The target is a thioredoxin from cyanobacteria, a member of a family of small proteins that reduce disulfide bonds.

Target sequence: MKFISEADFTPQVLQANVPVVVHFSAPWCGLCRLVEPLLAQLQEQYGNQMCLVGVNADESLHLSSRYRLRMLPTLLVIQDGQVQHRVETFQSRDQLYQQLHQAVEAILTVPTVASV

Starting minibinder, 79 residues: QEKSEEELKEIFDEGSEIYEKAKEEGKDLEELRKAFEKALADKLNDRQMLMINTYFAAAFVDGIPVDKEKVVKLLKAAQ

A model of the two together, with the target as the first chain:
């Protein structure tokens, strides 16, 4: 999983042309490590149709404030600079996967029409 | 204002008690987070709240024991 700085957030997340799954985490967060394999599985399923990035919440205080982080991991699905889905609480890793999968699938089933 | 290690241990113990009660009552993770907010937010800064919520969430989801000494050191460093 690629981790990005606050400076890279706008160009790599907000201005991305595909849905971006943002994994807010920290080095001390054990649950953040436990969910990484399912996030990697999700990215493998979608390939180049989705981006997956990590953000260290301890080192990105402006982003932590902007998205009002209350616990880690916090997962966002962002399309066209807008948060489409947010997960802060889940009962199981399978539930987390299904929420993220459904959010990405919904975005990808609405084709983007290029204007000329 | 910074809190002493002893004060942070007491806050951790309060959080641990809230966690154990939530488990016994069959509460979900969102209910646990709200209980922590109500009881602890006036005692901790936002980064400390993030840490305490995160550690007990990991215990809640996967049953991993929370290491009190490690968490208290993190809370102290976050001041």
């Amino acid at each position: 999983m690629k981790f990005i700085s606050e400076a890279d957030f706008t160009p790599q997340v907000l201005q991305a042309n595909v849905p971006v799954v943002v994994h807010f985490s920290a080095p001390w967060c054990g649950l953040c490590r436990l969910v990484e394999p399912l996030l990697a599985q999700l990215q493998e399923q979608y390939g180049n149709q989705m981006c997956l990035v990590g953000v260290n919440a301890d080192e990105s205080l402006h982003l932590s404030s902007r998205y009002r982080l209350r616990m880690l991991p916090t997962l966002l699905v962002i399309q066209d600079g807008q948060v489409q889905h947010r997960v802060e609480t889940f009962q199981s890793r399978d539930q987390l996967y299904q929420q993220l999968h459904q959010a990405v699938e919904a975005i990808l089933t609405v084709p983007t029409v290029a204007s000329v | 204002q910074e809190k002493s290690e002893e004060e942070l241990k007491e806050i951790f113990d309060e959080g641990s008690e809230i966690y154990e009660k939530a488990k016994e009552e069959g509460k979900d993770l969102e209910e646990l987070r709200k209980a922590f907010e109500k009881a602890l937010a006036d005692k901790l800064n936002d980064r400390q709240m993030l840490m305490i919520n995160t550690y007990f969430a990991a215990a809640f989801v996967d049953g991993i024991p929370v290491d009190k000494e490690k968490v208290v050191k993190l809370l102290k460093a976050a001041q």

The site on the target combines loop residues (Trp28, Asp58, Leu69 through Leu72, and Thr89 through Ser92) with helical ones (Gly30, Leu31, Leu34, Leu61 and Arg93). All structures and binding effects here are computed, and none has been measured. Every mutation is in the binder, and each candidate is made from and compared with the current lead, initially the starting design.

Alanine 58, in the binder's third helix, rests against the target's Leu31. Does mutating alanine 58 to isoleucine leave the target bound more firmly?

No, less firmly, by prediction. Ile58 still meets Leu31, but binder Glu30 loses target Thr89 and binder Asn53 loses its packing on target Met71. The branched side chain may be too bulky here, shifting the binder.

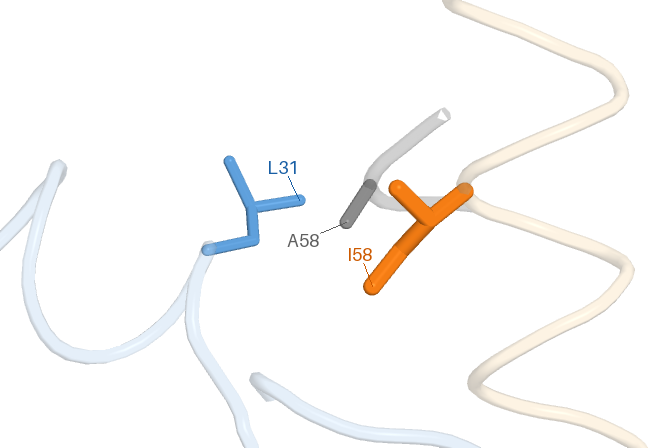
Alanine 58 to isoleucine beside target Leu31, with the old side chain gray, the new one orange and target residues blue. Here and below, any dashes link polar atoms that lie close in one sampled model; the discussion ignores those that don't recur across predictions.

Methionine 49, in the same helix, only grazes the target's Arg70. Is methionine 49 to leucine predicted to improve on the current lead?

No, the two are roughly equal. Leucine grazes Arg70 too, so this position seems to contribute little.

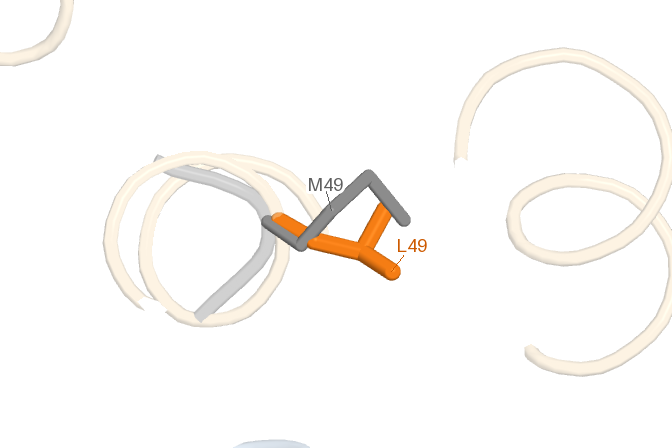
Methionine 49 to leucine, with no target residue near enough to draw.

Neighboring leucine 50 lies against the target's loop from Leu69 to Leu72. Is leucine 50 to isoleucine positive, negative or null for predicted affinity?

Positive, most likely, and this candidate becomes the current lead. Ile50 touches the same residues, while binder Glu30 slips off target Thr89. The contacts do not explain the gain, though branching nearer the backbone may fit the loop better.

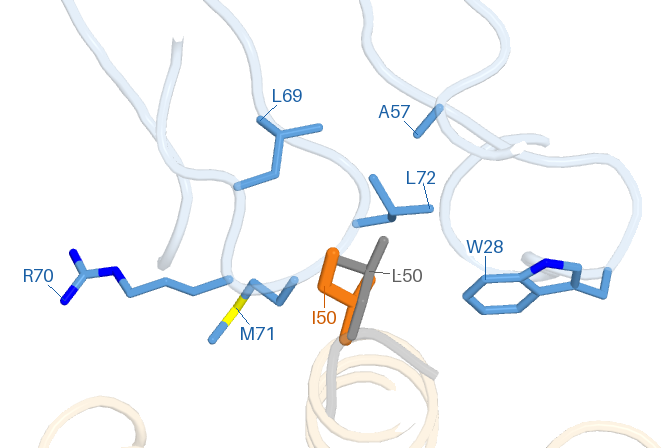
Leucine 50 to isoleucine amid target Trp28, Ala57 and Leu69 through Leu72.

Lysine 3 has no lasting target contact, arginine 33 in the second helix lies against the target's Met71 and like-charged Arg70, and isoleucine 50 covers the Leu69 to Leu72 loop. Do lysine 3 to leucine, arginine 33 to lysine and isoleucine 50 to leucine together tighten the hold?

No, the modelled hold is looser. Leu3 stays clear, Leu50 keeps the loop contacts, and Lys33 retains Met71 while forming a salt bridge with target Glu88. Undoing the gain at position 50 is a plausible cause, but the effects are not separated.

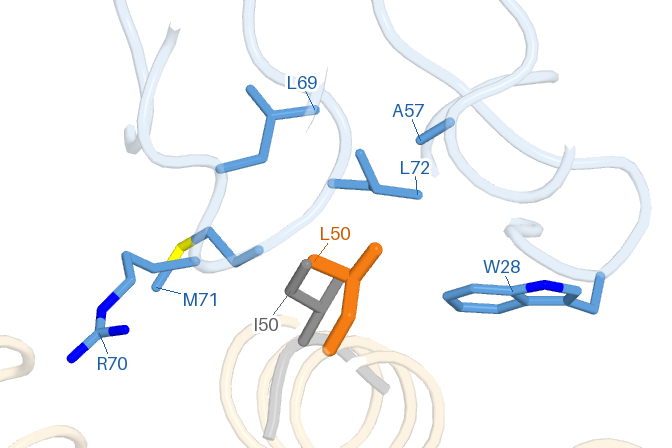
Isoleucine 50 to leucine amid target Trp28, Ala57 and Leu69 through Leu72.

Arginine 47, in the third helix, forms a salt bridge with the target's Asp58 and leans on its Leu61. Is arginine 47 to glutamate predicted to be an improvement?

No, it is a large step backward. Glu47 hardly reaches either residue. Reversing the charge removes the salt bridge and the packing, and probably adds repulsion from Asp58.

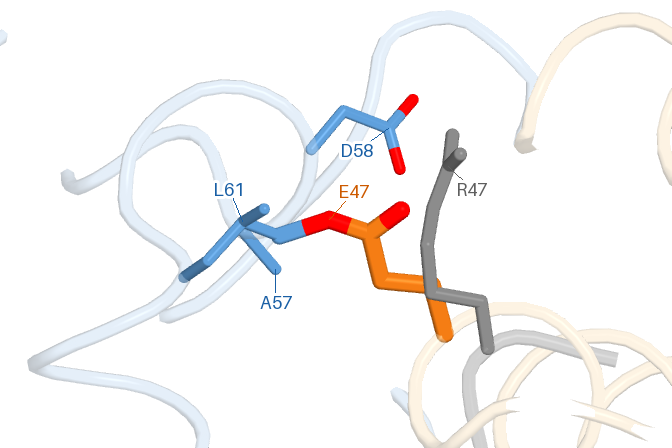
Arginine 47 to glutamate near target Ala57, Asp58 and Leu61.

Tyrosine 55, further along that helix, packs against the target's Trp28 and hydrogen bonds to its backbone. How would you rate tyrosine 55 to tryptophan for predicted affinity: positive, negative or null?

Null, most likely. Trp55 keeps the packing without the hydrogen bond, suggesting that the bond is dispensable or that the larger ring compensates.

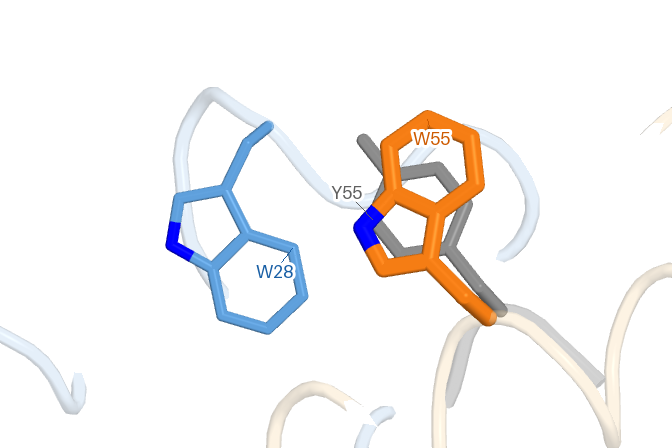
Tyrosine 55 to tryptophan beside target Trp28.

Threonine 54 touches the target's Trp28, Cys29 and Leu72 and hydrogen bonds to the Leu72 backbone, while tyrosine 55 still holds Trp28. Do threonine 54 to serine and tyrosine 55 to histidine leave the target bound more firmly?

Yes, more firmly in the model, and both pass into the current lead. Ser54 gives up only Cys29, and His55 packs on Trp28 without the hydrogen bond. Binder Ile50, Val61 and Ile64 gain contacts with target Trp28, Phe90 and Leu34, respectively. Smaller side chains may let the helix settle closer, though neither mutation can be credited alone.

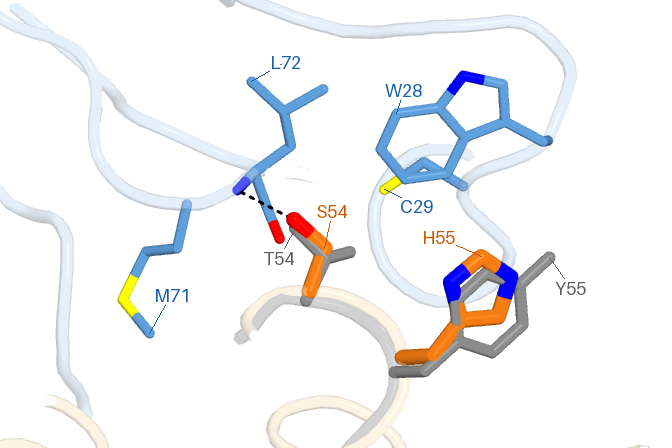
Threonine 54 to serine and tyrosine 55 to histidine, with target Trp28, Cys29, Met71 and Leu72.

Aspartate 28, in a binder loop, brushes the target's Gln91; methionine 51, in the third helix, touches its Trp28; and isoleucine 64, in another loop, touches its Leu34. Are aspartate 28 to threonine, methionine 51 to isoleucine and isoleucine 64 to leucine together a predicted improvement?

Yes, an improvement, and all three are carried forward. Thr28 and Ile51 keep their predecessors' contacts, Leu64 reaches target Gly30 as well as Leu34, and binder Asp62 also settles against Leu34. Fuller coverage of this nonpolar patch may help, but each mutation's share is unknown.

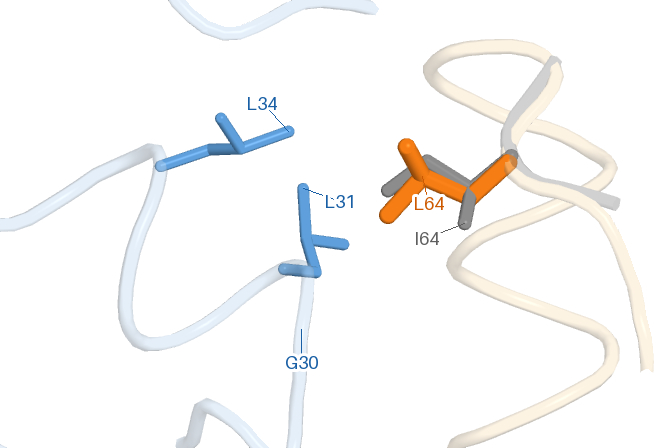
Isoleucine 64 to leucine beside target Gly30, Leu31 and Leu34.

Glutamate 2, at the binder's amino terminus, makes no persistent contact with the target. Is glutamate 2 to phenylalanine positive, negative or null for predicted affinity?

Null, most likely. Phe2 also stays away from the target, and a hydrophobic ring presumably adds nothing without a surface to cover.

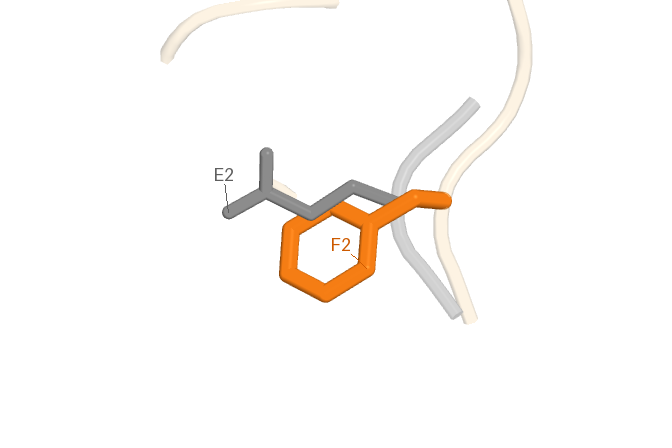
Glutamate 2 to phenylalanine, with no target residue near enough to draw.

Binder threonine 28 just skims the target's Gln91. Does threonine 28 to serine strengthen binding?

No, the target is predicted to be held about as firmly. Serine skims Gln91 in the same way, so the missing methyl group apparently does little.

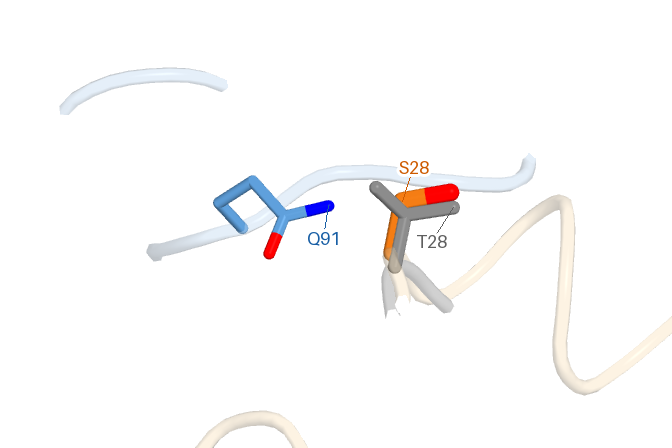
Threonine 28 to serine near target Gln91.

Arginine 33 lies against the target's Met71 and Arg70, putting two positive charges close together. Is arginine 33 to isoleucine predicted to improve on the current lead?

Yes, it is an improvement and takes over as the current lead. Ile33 packs on target Thr89, binder Glu30 gains a salt bridge with Arg70, and binder Ala57 meets Met71. Removing the positive charge probably relieves repulsion and leaves Arg70 free to pair with an acid.

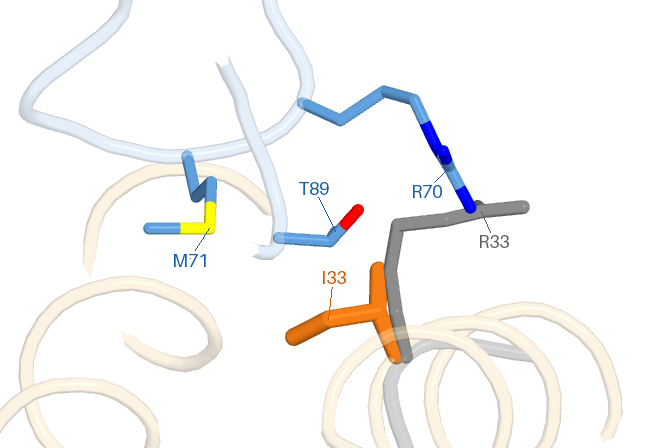
Arginine 33 to isoleucine, with target Arg70, Met71 and Thr89.

Leucine 64 covers the target's Gly30 and Leu34. Would you rate leucine 64 to glutamate positive, negative or null for predicted affinity?

Negative, most likely. Glu64 makes no lasting contact, binder Val61 loses target Phe90 and Ser92, and binder Ile33 moves from Thr89 to Met71. A carboxylate probably prefers water to this nonpolar surface.

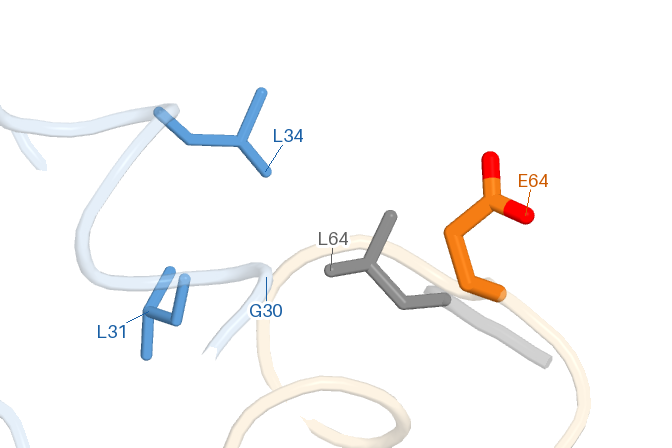
Leucine 64 to glutamate near target Gly30, Leu31 and Leu34.

In the third helix, isoleucine 50 rests on the target's Leu69 to Leu72 loop, histidine 55 on its Trp28, and alanine 57 on its Met71. Do isoleucine 50 to methionine, histidine 55 to leucine and alanine 57 to tyrosine give a firmer hold?

No, the computed hold is far weaker. The old contacts persist, Met50 adds target Ala57, and Tyr57 adds target Leu31 and a hydrogen bond to the Glu88 backbone. However, binder Glu30 and Ile33 both lose target Thr89. The added bulk may push the second helix out of place, although no single mutation can be blamed.

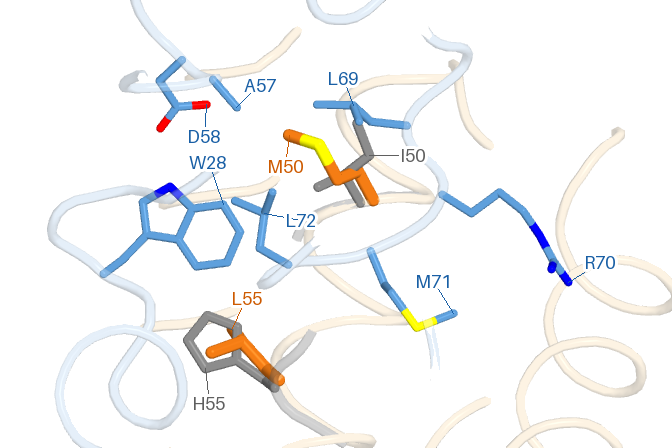
Isoleucine 50 to methionine and histidine 55 to leucine, with target Trp28, Ala57, Asp58 and Leu69 through Leu72.

Glutamate 37, in the second helix, forms a salt bridge with the target's Arg70, and leucine 64 covers its Gly30 and Leu34. Are glutamate 37 to aspartate and leucine 64 to tyrosine a predicted improvement?

No, a step backward. Asp37 loses the salt bridge and Tyr64 only grazes Leu34, while binder Ala57 and Val61 lose target Met71 and Ser92, respectively. Aspartate may be too short and tyrosine ill-shaped for the patch; either could account for the decline.

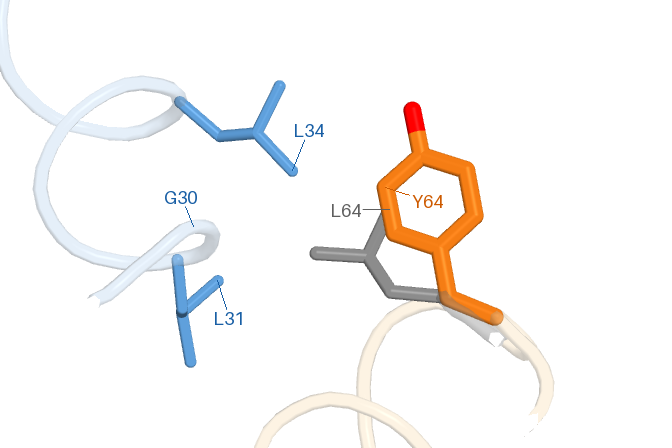
Leucine 64 to tyrosine near target Gly30, Leu31 and Leu34.

Binder alanine 57 touches the target's Met71, while aspartate 62 packs against its Leu34 and Arg93 and forms a salt bridge with the latter. Are alanine 57 to glycine and aspartate 62 to glutamate positive, negative or null for predicted affinity?

Null, most likely. Glu62 preserves aspartate's contacts, Gly57 scarcely meets Met71, and binder Val61 loses target Leu31. Either acid seems able to serve Arg93, though opposing effects of the mutations could be cancelling.

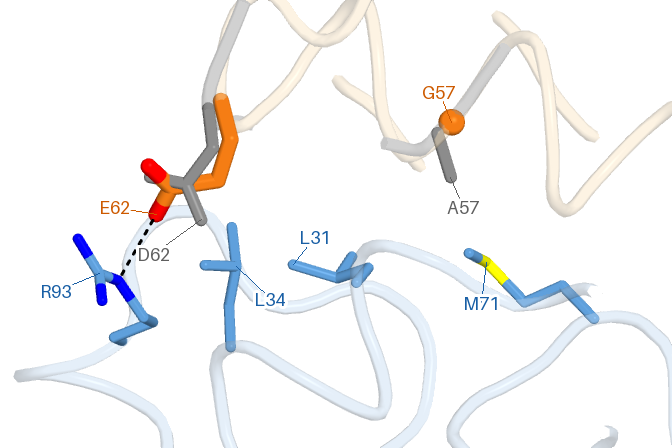
Aspartate 62 to glutamate and alanine 57 to glycine, with target Leu31, Leu34, Met71 and Arg93.

Glutamate 30, in the second helix, forms a salt bridge with the target's Arg70 and both touches and hydrogen bonds to its Thr89. Does glutamate 30 to isoleucine leave the target bound more firmly?

No, less firmly, by prediction. Ile30 keeps only the packing on Thr89, and binder Ile33, Ala57 and Asp62 lose target Thr89, Met71 and Leu34, respectively. The carboxylate's polar bonds probably help anchor the helix, which a hydrocarbon cannot do in the same way.

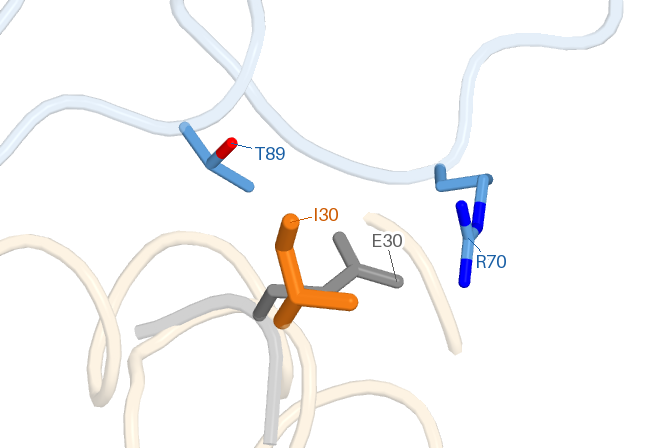
Glutamate 30 to isoleucine, with target Arg70 and Thr89.

Threonine 28 skims the target's Gln91, leucine 29 in the second helix packs against its Met71 and Thr89, and leucine 64 covers its Gly30 and Leu34. Are threonine 28 to glycine, leucine 29 to glutamine and leucine 64 to alanine predicted to improve on the current lead?

No, they are a step backward. Gly28 and Ala64 make no stable contact, and Gln29 trades Met71 for a hydrogen bond to the target's Phe90 backbone. Binder Glu30 leaves Thr89 and approaches the like charge of target Glu88. Lost hydrophobic packing plausibly outweighs the new bond, but the causes are entangled.

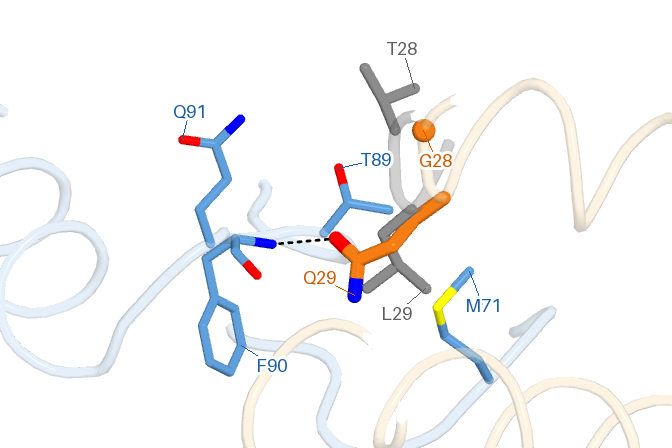
Leucine 29 to glutamine and threonine 28 to glycine, with target Met71, Thr89, Phe90 and Gln91.

With threonine 28 skimming the target's Gln91 and glutamate 30 bonded to its Arg70 and Thr89, are threonine 28 to glycine and glutamate 30 to lysine positive, negative or null for predicted affinity?

Negative, most likely. Gly28 still brushes Gln91, while Lys30 packs on Thr89 without the salt bridge or hydrogen bond. This fits the isoleucine result at position 30, though glycine's flexibility could also contribute.

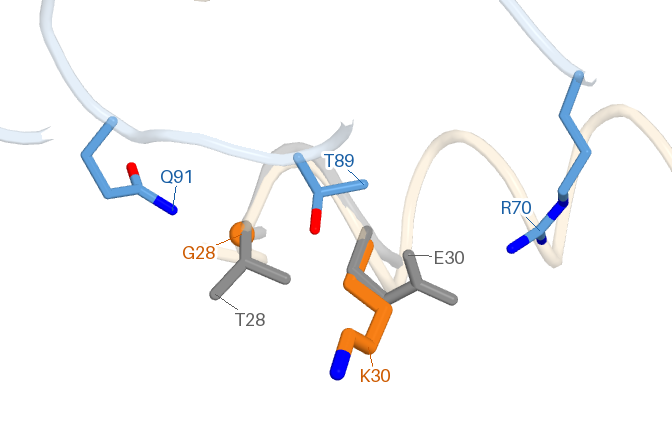
Glutamate 30 to lysine and threonine 28 to glycine, with target Arg70, Thr89 and Gln91.

Isoleucine 33 packs on the target's Thr89, and arginine 47 now leans on its Leu61 without a steady salt bridge to Asp58. Do isoleucine 33 to glutamate and arginine 47 to leucine tighten the hold?

No, the predicted hold is much looser. Glu33 packs on target Arg70 and Met71 and forms a salt bridge with Arg70, but binder Glu30 loses its own bonds to Arg70 and Thr89. Leu47 hardly reaches Asp58 or Leu61. The new bridge may merely replace the old one, and the large drop echoes the earlier removal of Arg47, although neither mutation is isolated here.

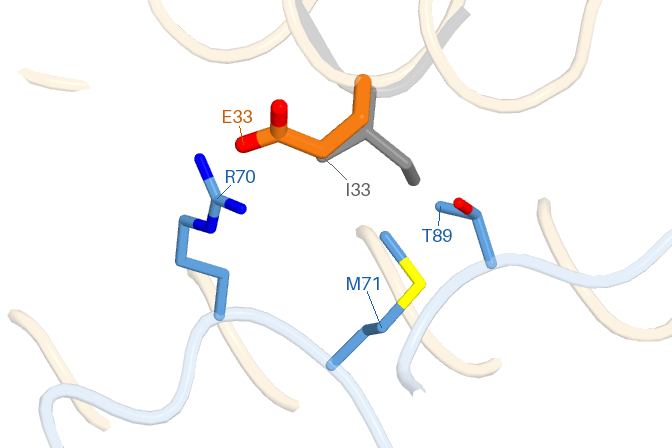
Isoleucine 33 to glutamate, with target Arg70, Met71 and Thr89.

The best design overall is the candidate that introduces isoleucine 33. It also carries Thr28, Ile50, Ile51, Ser54, His55 and Leu64, and is predicted to bind far better than the starting design, with a confidently modelled interface.

Final sequence: QEKSEEELKEIFDEGSEIYEKAKEEGKTLEELIKAFEKALADKLNDRQMIIINSHFAAAFVDGLPVDKEKVVKLLKAAQ

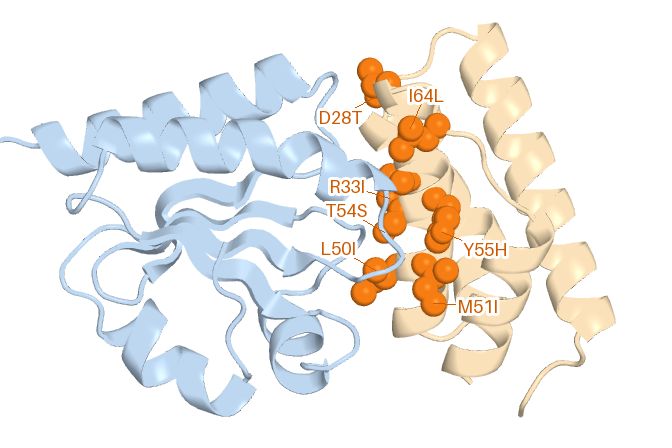
The final complex, with the target pale blue, the binder pale orange and side chains that differ from the start as orange spheres.

Against this target, the predictions favor a closely fitted third helix. Binder position 50 does better with isoleucine than leucine against the target's Leu69 to Leu72 loop, where binder Asn53 and Ser54 hydrogen bond to the backbone. Binder Ile51, Ser54, His55 and Leu74 surround target Trp28, with serine and histidine favored as a pair. Small residues at binder positions 57 and 58 appear to suit target Met71 and Leu31. Nearby, the favored design keeps Val61 on target Leu31, Phe90 and Ser92, and Leu64 on target Gly30 and Leu34.

Around this core, the predictions favor glutamates at binder positions 30 and probably 37 for target Arg70, nonpolar residues at 29 and 33 against target Thr89, an acid at 62 for target Arg93, and arginine at 47 near target Asp58 and Leu61. They argue against replacing Arg47 or Glu30, placing a positive charge beside Arg70, crowding the third helix or putting an acid at position 64. The mutations tried singly at binder positions 2, 28 and 49, which have little or no target contact, make no clear predicted difference.